Q: The target is a PemK domain-containing protein: MAVFSKLSTALRNLLAPRRTNAPRQDKAHPRNAESVTREVDPSTIRDIQISYSPFADGRADAGEIVWTWVPYEEDDGRGKDRPVLVVARASANRVYAVKLTSRSHIGDRNYQPIGSGAWDSQRRPSWVDLDQMYSVHDDGLRREASALEPQRFADVAKSLQRRYGWGIDM

The starting binder is a nanobody: EVQLVESGGGLVQPGGSLRLSCAASDYLDSNSIMGWYRQAPGKGREFVAAIYFDVRTKYADSVKGRFTISRDNSKNTVYLQMNSLRAEDTAVYYCAALVFRGGSRLYWGQGTQVTVSS

Predicted complex (target, then binder):
């Protein structure tokens, strides 16, 4: 019954049970080096327009929470699978995304609270790390039926705008 | 659980118009995102239009200027007004809703056939 498109495949993935309670660690390096997630310095990015458009096409878009393998700093072929919030399209095949964590950061201005959601199997309160940004290739992410609701995303967008001067196009 | 029921499909001549409706079985607040997708025979399902926060809309390039999505929250219904229809618009049209209660969840309708033929 292969009657579904790329979007239909993504929909099946959205309905699949999640296997993990936490990001996987020590995952092997992706087979395609061009699709490896890279950390980027947000202060070097000048032209971001943050928008909210989850599920607007067959690719991961701003507002979605996705999983991506991130190599360790040692660059020894090891890495960790991490949940990240997509905030903008960076190029034809890459998005900018910010790191999520379930470690408490109450009162820490470097973190934006985003509440609880399906991105954490234990539904723990979570934060966005405003200093941890990634460039994520469309082939280097896995969509898991997860998006941040509009008001919570707006709070993240405002925090990023205050911190880095980026535009918001809602 | 939300059930989505499409209506308004049918046979129409090129240049004609149709209005699709999609009713939700339960209320959908303004944070819910509703949209339309379509699937032509032998092709993948493609995005058509979405309405965010009952105000902002997005359209596929192939339908911009011809299709209009709108929403009536009092009836839990989203509409797709399709004007200047072309043969390439022939497809099964699916309603979709992204609902944020208890975490994000994407719901699909069963689809309604639109056929544009001379």
């Amino acid at each position: 019954m292969a009657v579904f498109s790329k979007l239909s495949t993504a929909l099946r993935n959205l309905l699949a049970p999640r296997r993990t309670n936490a990001p996987r660690q020590d995952k092997a390096h992706p087979r395609n080096a061009e699709s490896v997630t890279r950390e980027v310095d947000p202060s070097t990015i000048r032209d971001i327009q943050i928008s909210y458009s989850p599920f607007a096409d067959g690719r991961a878009d701003a507002g979605e929470i996705v999983w991506t393998w991130v190599p360790y700093e040692e660059d020894d072929g090891r890495g960790k699978d991490r949940p990240v919030l997509v905030v903008a399209r960076a190029s034809a095949n890459r998005v900018y995304a910010v790191k999520l964590t379930s470690r408490s950061h109450i009162g820490d201005r470097n973190y934006q609270p985003i509440g609880s959601g399906a991105w954490d199997s234990q539904r723990r309160p979570s934060w966005v790390d405003l200093d941890q940004m990634y460039s994520v290739h469309d082939d280097g992410l896995r969509r898991e039926a997860s998006a941040l609701e509009p008001q919570r995303f707006a709070d993240v967008a405002k925090s990023l705008q205050r911190r880095y001067g980026w535009g918001i196009d809602m | 659980e939300v059930q989505l029921v499409e209506s308004g499909g049918g046979l129409v001549q090129p240049g004609g118009s149709l209005r699709l409706s999609c009713a939700a079985s339960d209320y959908l607040d303004s944070n819910s995102i509703m949209g339309w997708y379509r699937q032509a025979p032998g092709k993948g399902r493609e995005f058509v239009a979405a309405i965010y926060f009952d105000v902002r809309t997005k359209y596929a390039d192939s339908v911009k200027g011809r299709f209009t999505i709108s929403r009536d929250n009092s009836k839990n219904t989203v509409y797709l007004q399709m004007n200047s229809l072309r043969a390439e618009d022939t497809a099964v049209y699916y309603c979709a809703a992204l609902v944020f209660r208890g975490g994000s969840r994407l719901y699909w309708g069963q689809g309604t056939q639109v056929t544009v033929s001379s």

A: Every structure and every effect on binding described here is a computed prediction, not a measurement.

Q: With each chain numbered sequentially, the first candidate is F53->L in the binder's CDR2, where phenylalanine rests against target Y52 and P150. Does it make the binder less effective?

A: No, it is predicted to bind more effectively, and becomes the running best. The binder shifts, and leucine meets target P150 and Q151. The smaller side chain may fit this helical patch better.

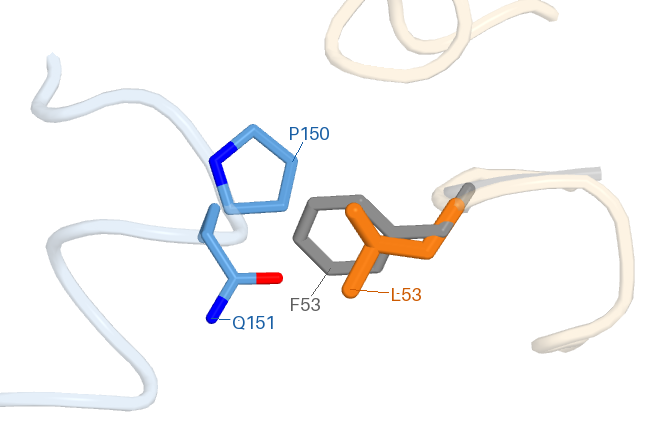
F53->L beside target P150 and Q151, with the old side chain gray, the new one orange and target residues blue. Only one of the repeated predictions is pictured each time, with dashes for its possible hydrogen bonds; a bond that most other predictions lack is treated as absent in the text.

Q: The binder's own Y52, in CDR2, touches target Y52, P150 and M170. Does Y52->I reduce affinity?

A: Yes, predicted affinity decreases, so tyrosine stays. Isoleucine only grazes target Y52 and S53, and probably lacks the reach to span the same surface.

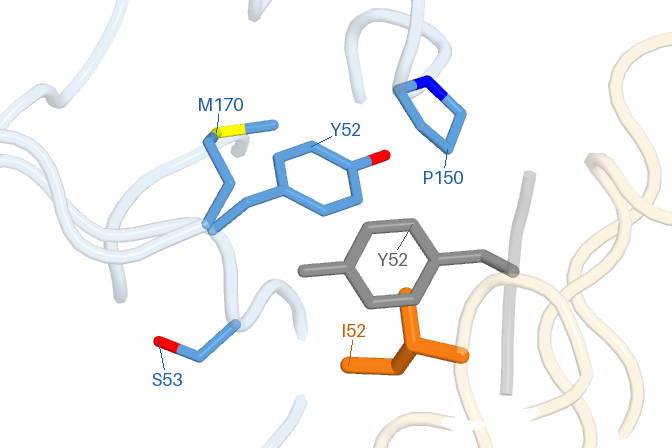
Binder Y52->I with target Y52, S53, P150 and M170.

Q: Is Y52->H, replacing the same tyrosine, expected to enhance or reduce affinity?

A: It is expected to reduce it greatly, and is dropped. The binder cannot be placed reliably, leaving no contacts to interpret. Perhaps a smaller, more polar ring poorly suits this largely hydrophobic patch.

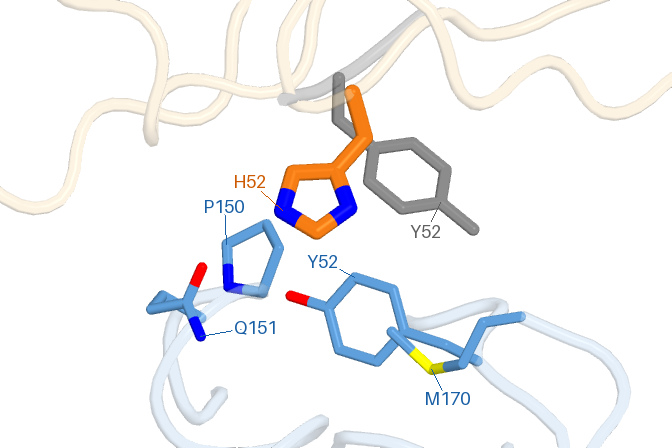
Binder Y52->H overlaid on the earlier pose, with target Y52, P150, Q151 and M170.

Q: In CDR3, binder F100 lies along target A147, L148, E149 and P150. Does F100->V render the binder less effective?

A: Yes, far less effective in the prediction, so phenylalanine is kept. No dependable binding arrangement emerges. Valine is presumably too short to cover that stretch.

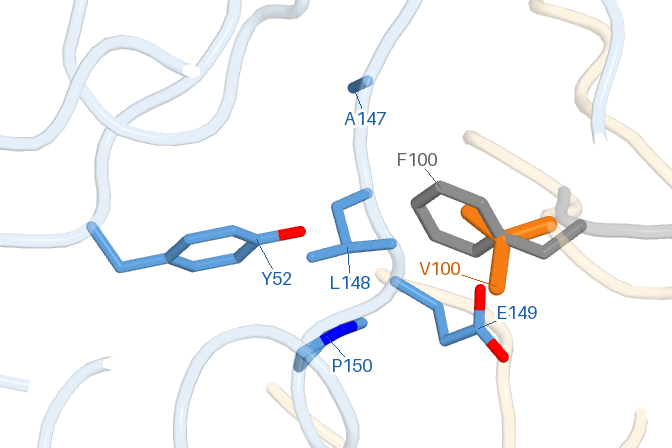
F100->V overlaid on the earlier pose, with target Y52 and A147 through P150.

Q: Binder R56, in CDR2, only brushes target M170. Does R56->F lower affinity?

A: No, modelled affinity rises, and the substitution joins F53->L in the running best. Phenylalanine settles against target M170, the pose adjusts, and binder K58 gains contact with target D169. An aromatic ring is plausibly a better partner for methionine than a charged side chain.

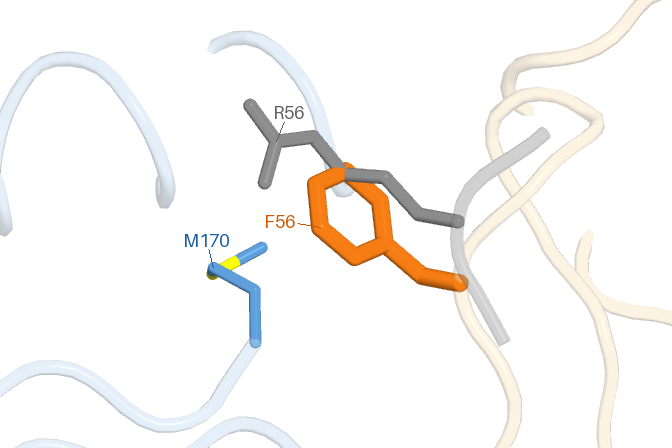
R56->F beside target M170.

Q: Binder D54, also in CDR2, has no consistent contact with the target. Is D54->A expected to be affinity-enhancing or affinity-reducing?

A: It is expected to be reducing, so aspartate remains. Alanine has no regular partner either, though the binder moves and its R45 reaches target L7. These contacts do not explain the loss.

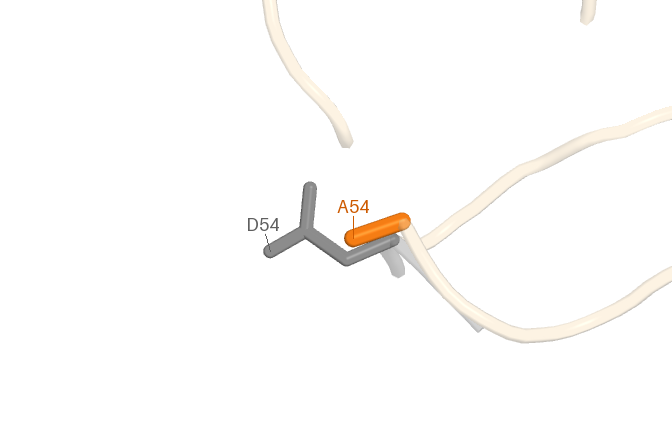
D54->A, with no target residue near enough to draw.

Q: Binder L53 sits against target P150 and Q151. Does L53->P make binding less effective?

A: Yes, it is predicted to be much less effective, and leucine stays. The binder's placement becomes uncertain. Proline restricts the backbone and removes its amide hydrogen, which may distort CDR2.

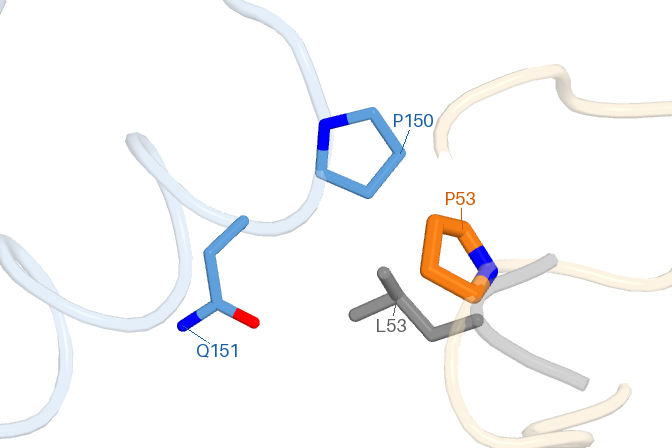
L53->P overlaid on the earlier pose, with target P150 and Q151.

Q: Binder L98, in CDR3, contacts target P54 and F55. Does L98->K reduce affinity?

A: Yes, computed affinity falls sharply, and the candidate is set aside. The binder docks differently, with lysine hydrogen-bonding to the backbone of target P54, D57 and R59, touching F55 and G58, and forming a salt bridge with E64. The charge may be incompatible with the earlier hydrophobic fit, and the new bonds apparently do not compensate.

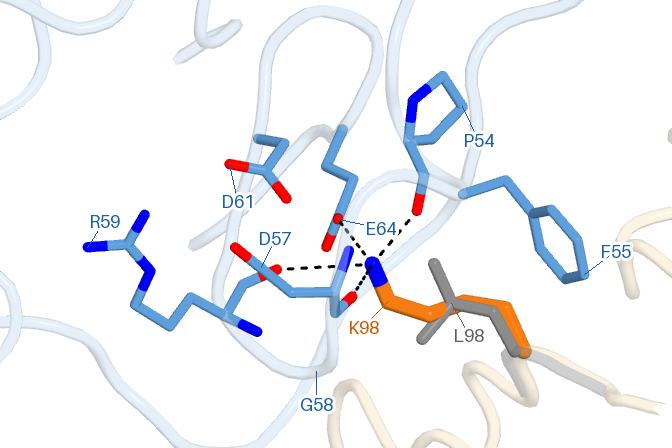
L98->K with target P54, F55, D57, G58, R59 and E64.

Q: Binder G103, in CDR3, just grazes target R123. Should G103->E enhance or reduce affinity?

A: It is expected to do neither, so the running best stands. Glutamate forms a salt bridge with target R123, but the pose shifts and binder K58 no longer rests on target D169. The gain and loss may cancel.

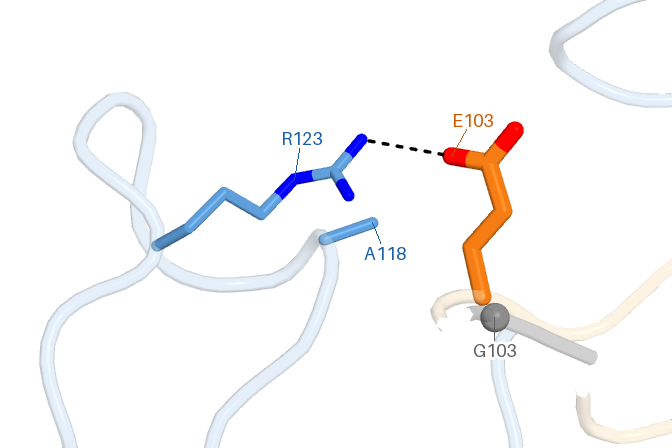
G103->E with target A118 and R123.

Q: In CDR1, binder I33 nestles against target Y52, P54 and P150. Does I33->F leave the binder less effective?

A: Yes, predicted binding is far weaker, and isoleucine is retained. Phenylalanine keeps target Y52 and P54 but misses P150. Binder K58 also loses its hydrogen bond to the backbone of target Y52 and its packing against D169. The bulkier ring probably nudges the binder out of position.

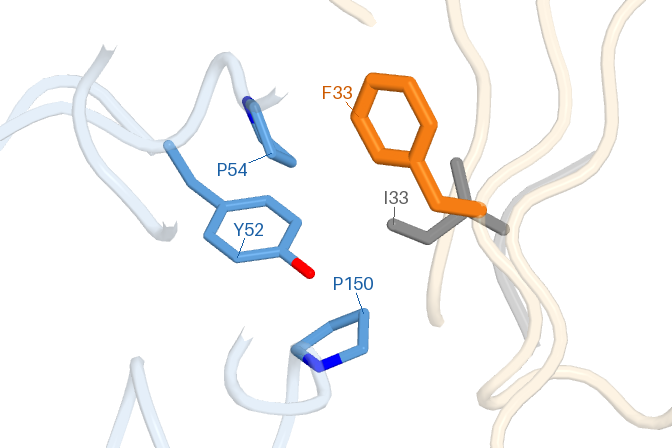
I33->F with target Y52, P54 and P150.

Q: Binder L106, in CDR3, makes no lasting contact with the target. Does L106->R decrease affinity?

A: No, predicted affinity increases, and the running best takes on this substitution. Arginine only skims target P54. As the binder resettles, its K58 meets target F55, its L98 leaves that residue, and its S104 loses a hydrogen bond to the backbone of target A147. The benefit may be indirect, as the contacts give no clear cause.

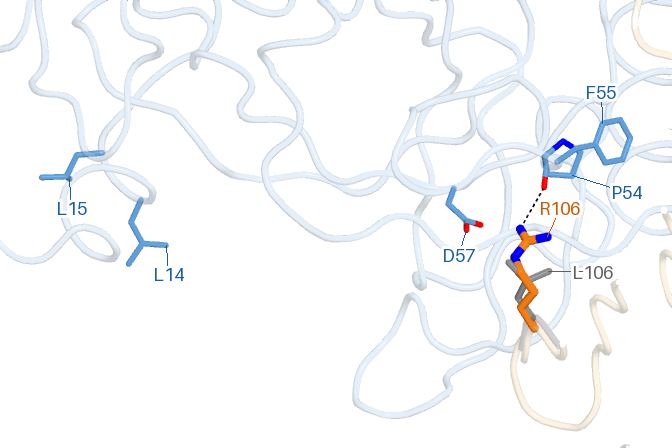
L106->R with target L14, L15, P54, F55 and D57.

Q: Binder L53 still touches target P150 and Q151. Is L53->F, restoring the original residue, expected to enhance or reduce affinity?

A: It is expected to reduce it greatly, so leucine carries on. Phenylalanine touches the same pair, but binder N31 loses target E149 and Q151, and binder F56 loses target M170. Binder L98 and S104 gain contacts with target P54 and A147, respectively. The larger ring seems to cost its neighbours their fit.

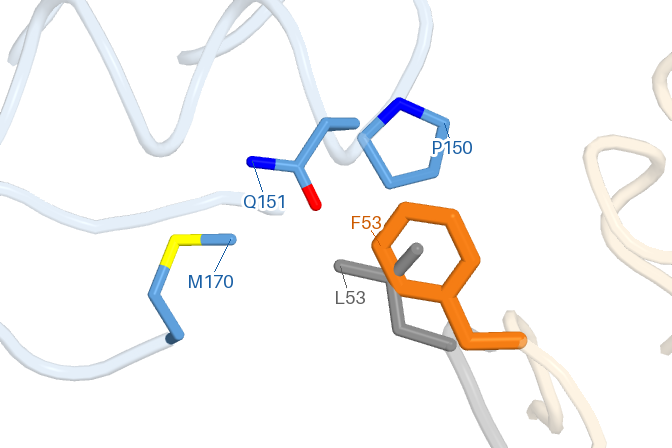
L53->F with target P150, Q151 and M170.

Q: Binder F56 leans on target M170. Does F56->S render the binder less effective?

A: Yes, it is modelled as less effective, and is not kept. Serine finds no stable partner. Binder Y52 also loses target M170 and binder K58 loses target F55, although binder F47 and L98 pick up target A56 and F55. Serine is probably too small to hold the methionine.

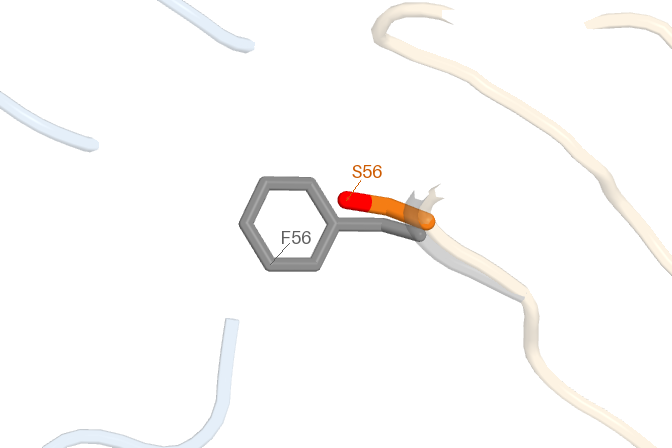
F56->S, with no target residue close enough to show.

Q: Binder F100 still spans target A147 through P150. Does F100->P reduce affinity?

A: Yes, computed affinity drops steeply, leaving the running best unchanged. There is no trustworthy pose to inspect. Proline removes the broad aromatic surface and may also bend CDR3.

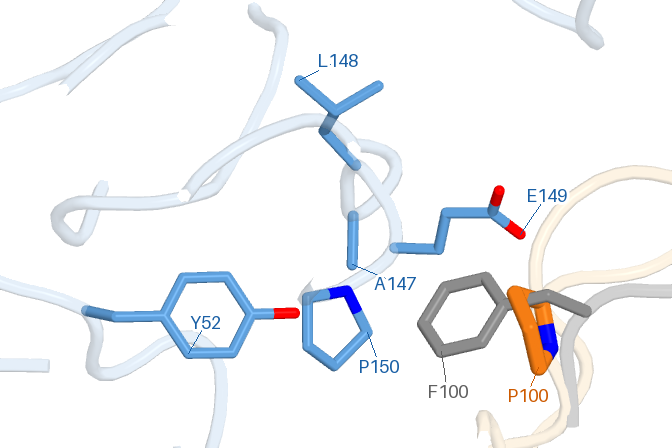
F100->P overlaid on the earlier pose, with target Y52 and A147 through P150.

Q: Is F56->H, at the binder position resting on target M170, expected to be enhancing or reducing?

A: Neither, as predicted affinity is about the same, and phenylalanine stays. Histidine lies against target M170 and hydrogen-bonds to its backbone, while binder N31 gains a hydrogen bond to target E149. Taken with arginine and serine, this suggests that a flat ring is what matters here.

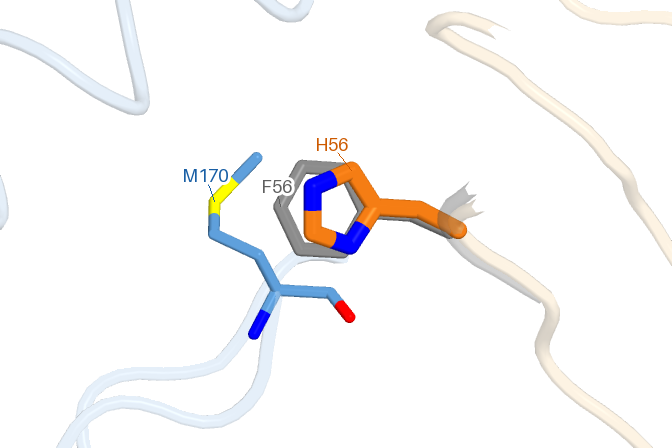
F56->H beside target M170.

Q: The backbone of binder G102, in CDR3, hydrogen-bonds to target R123. Does G102->D make the binder less effective?

A: No, it is predicted to be about equally effective, and glycine remains. Aspartate has no persistent target contact, but binder S104 regains its hydrogen bond to the backbone of target A147, possibly offsetting the lost bond.

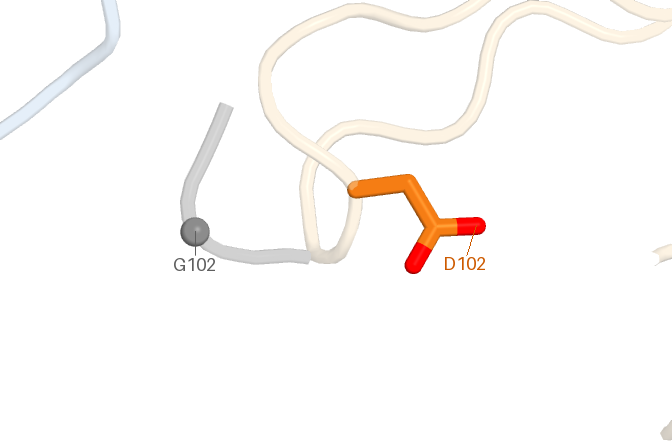
G102->D, with no target residue within drawing range.

Q: Is F100->T, replacing the binder's ring along target A147 through P150, expected to enhance or reduce affinity?

A: It is expected to reduce it, so phenylalanine stays. Threonine reaches only target E149, though binder L98 gains target P54 and binder S104 bonds to the backbone of target A147. Lost coverage is the likely cause, but it is unclear why similarly sized valine fares worse in an earlier design.

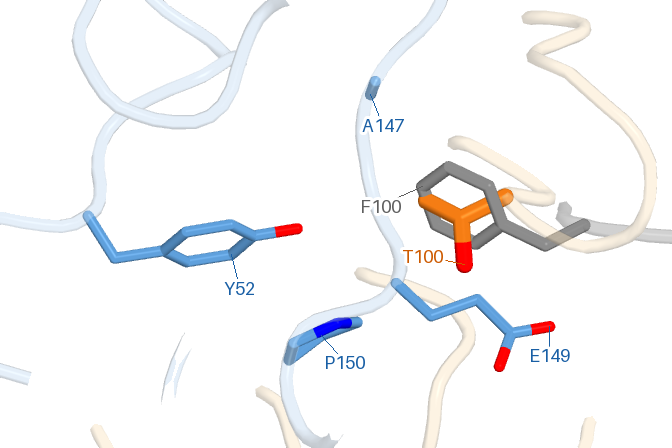
F100->T with target Y52, A147, E149 and P150.

Q: Which design is best overall?

A: The one carrying F53->L, R56->F and L106->R, with a confidently modelled interface and far better predicted binding than the start: EVQLVESGGGLVQPGGSLRLSCAASDYLDSNSIMGWYRQAPGKGREFVAAIYLDVFTKYADSVKGRFTISRDNSKNTVYLQMNSLRAEDTAVYYCAALVFRGGSRRYWGQGTQVTVSS

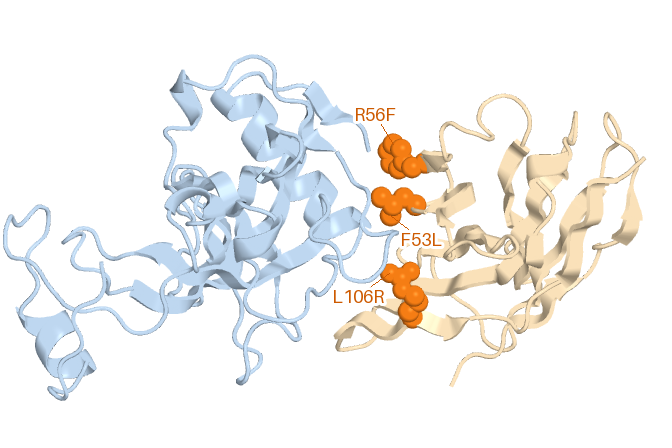
The final complex, with the target pale blue, the binder pale orange, and the side chains from F53->L, R56->F and L106->R as orange spheres.

Q: What does this target want from a binder?

A: The predictions favor well-sized hydrophobic side chains around target Y52, F55, A147 through Q151, and M170. On the binder, that means tyrosine at 52, phenylalanine at 100, and a ring such as phenylalanine or histidine at 56. Positions 33 and 53 prefer isoleucine and leucine to bulkier phenylalanine. Binder N31 and K58 add hydrogen bonds to the target's backbone, while binder D54 and R106 are favored for unclear reasons.

They argue against smaller side chains at binder 52 and 100, serine at 56, proline at 53 or 100, and lysine at 98. Acidic residues at 102 or 103 bring no predicted gain, even when a salt bridge forms.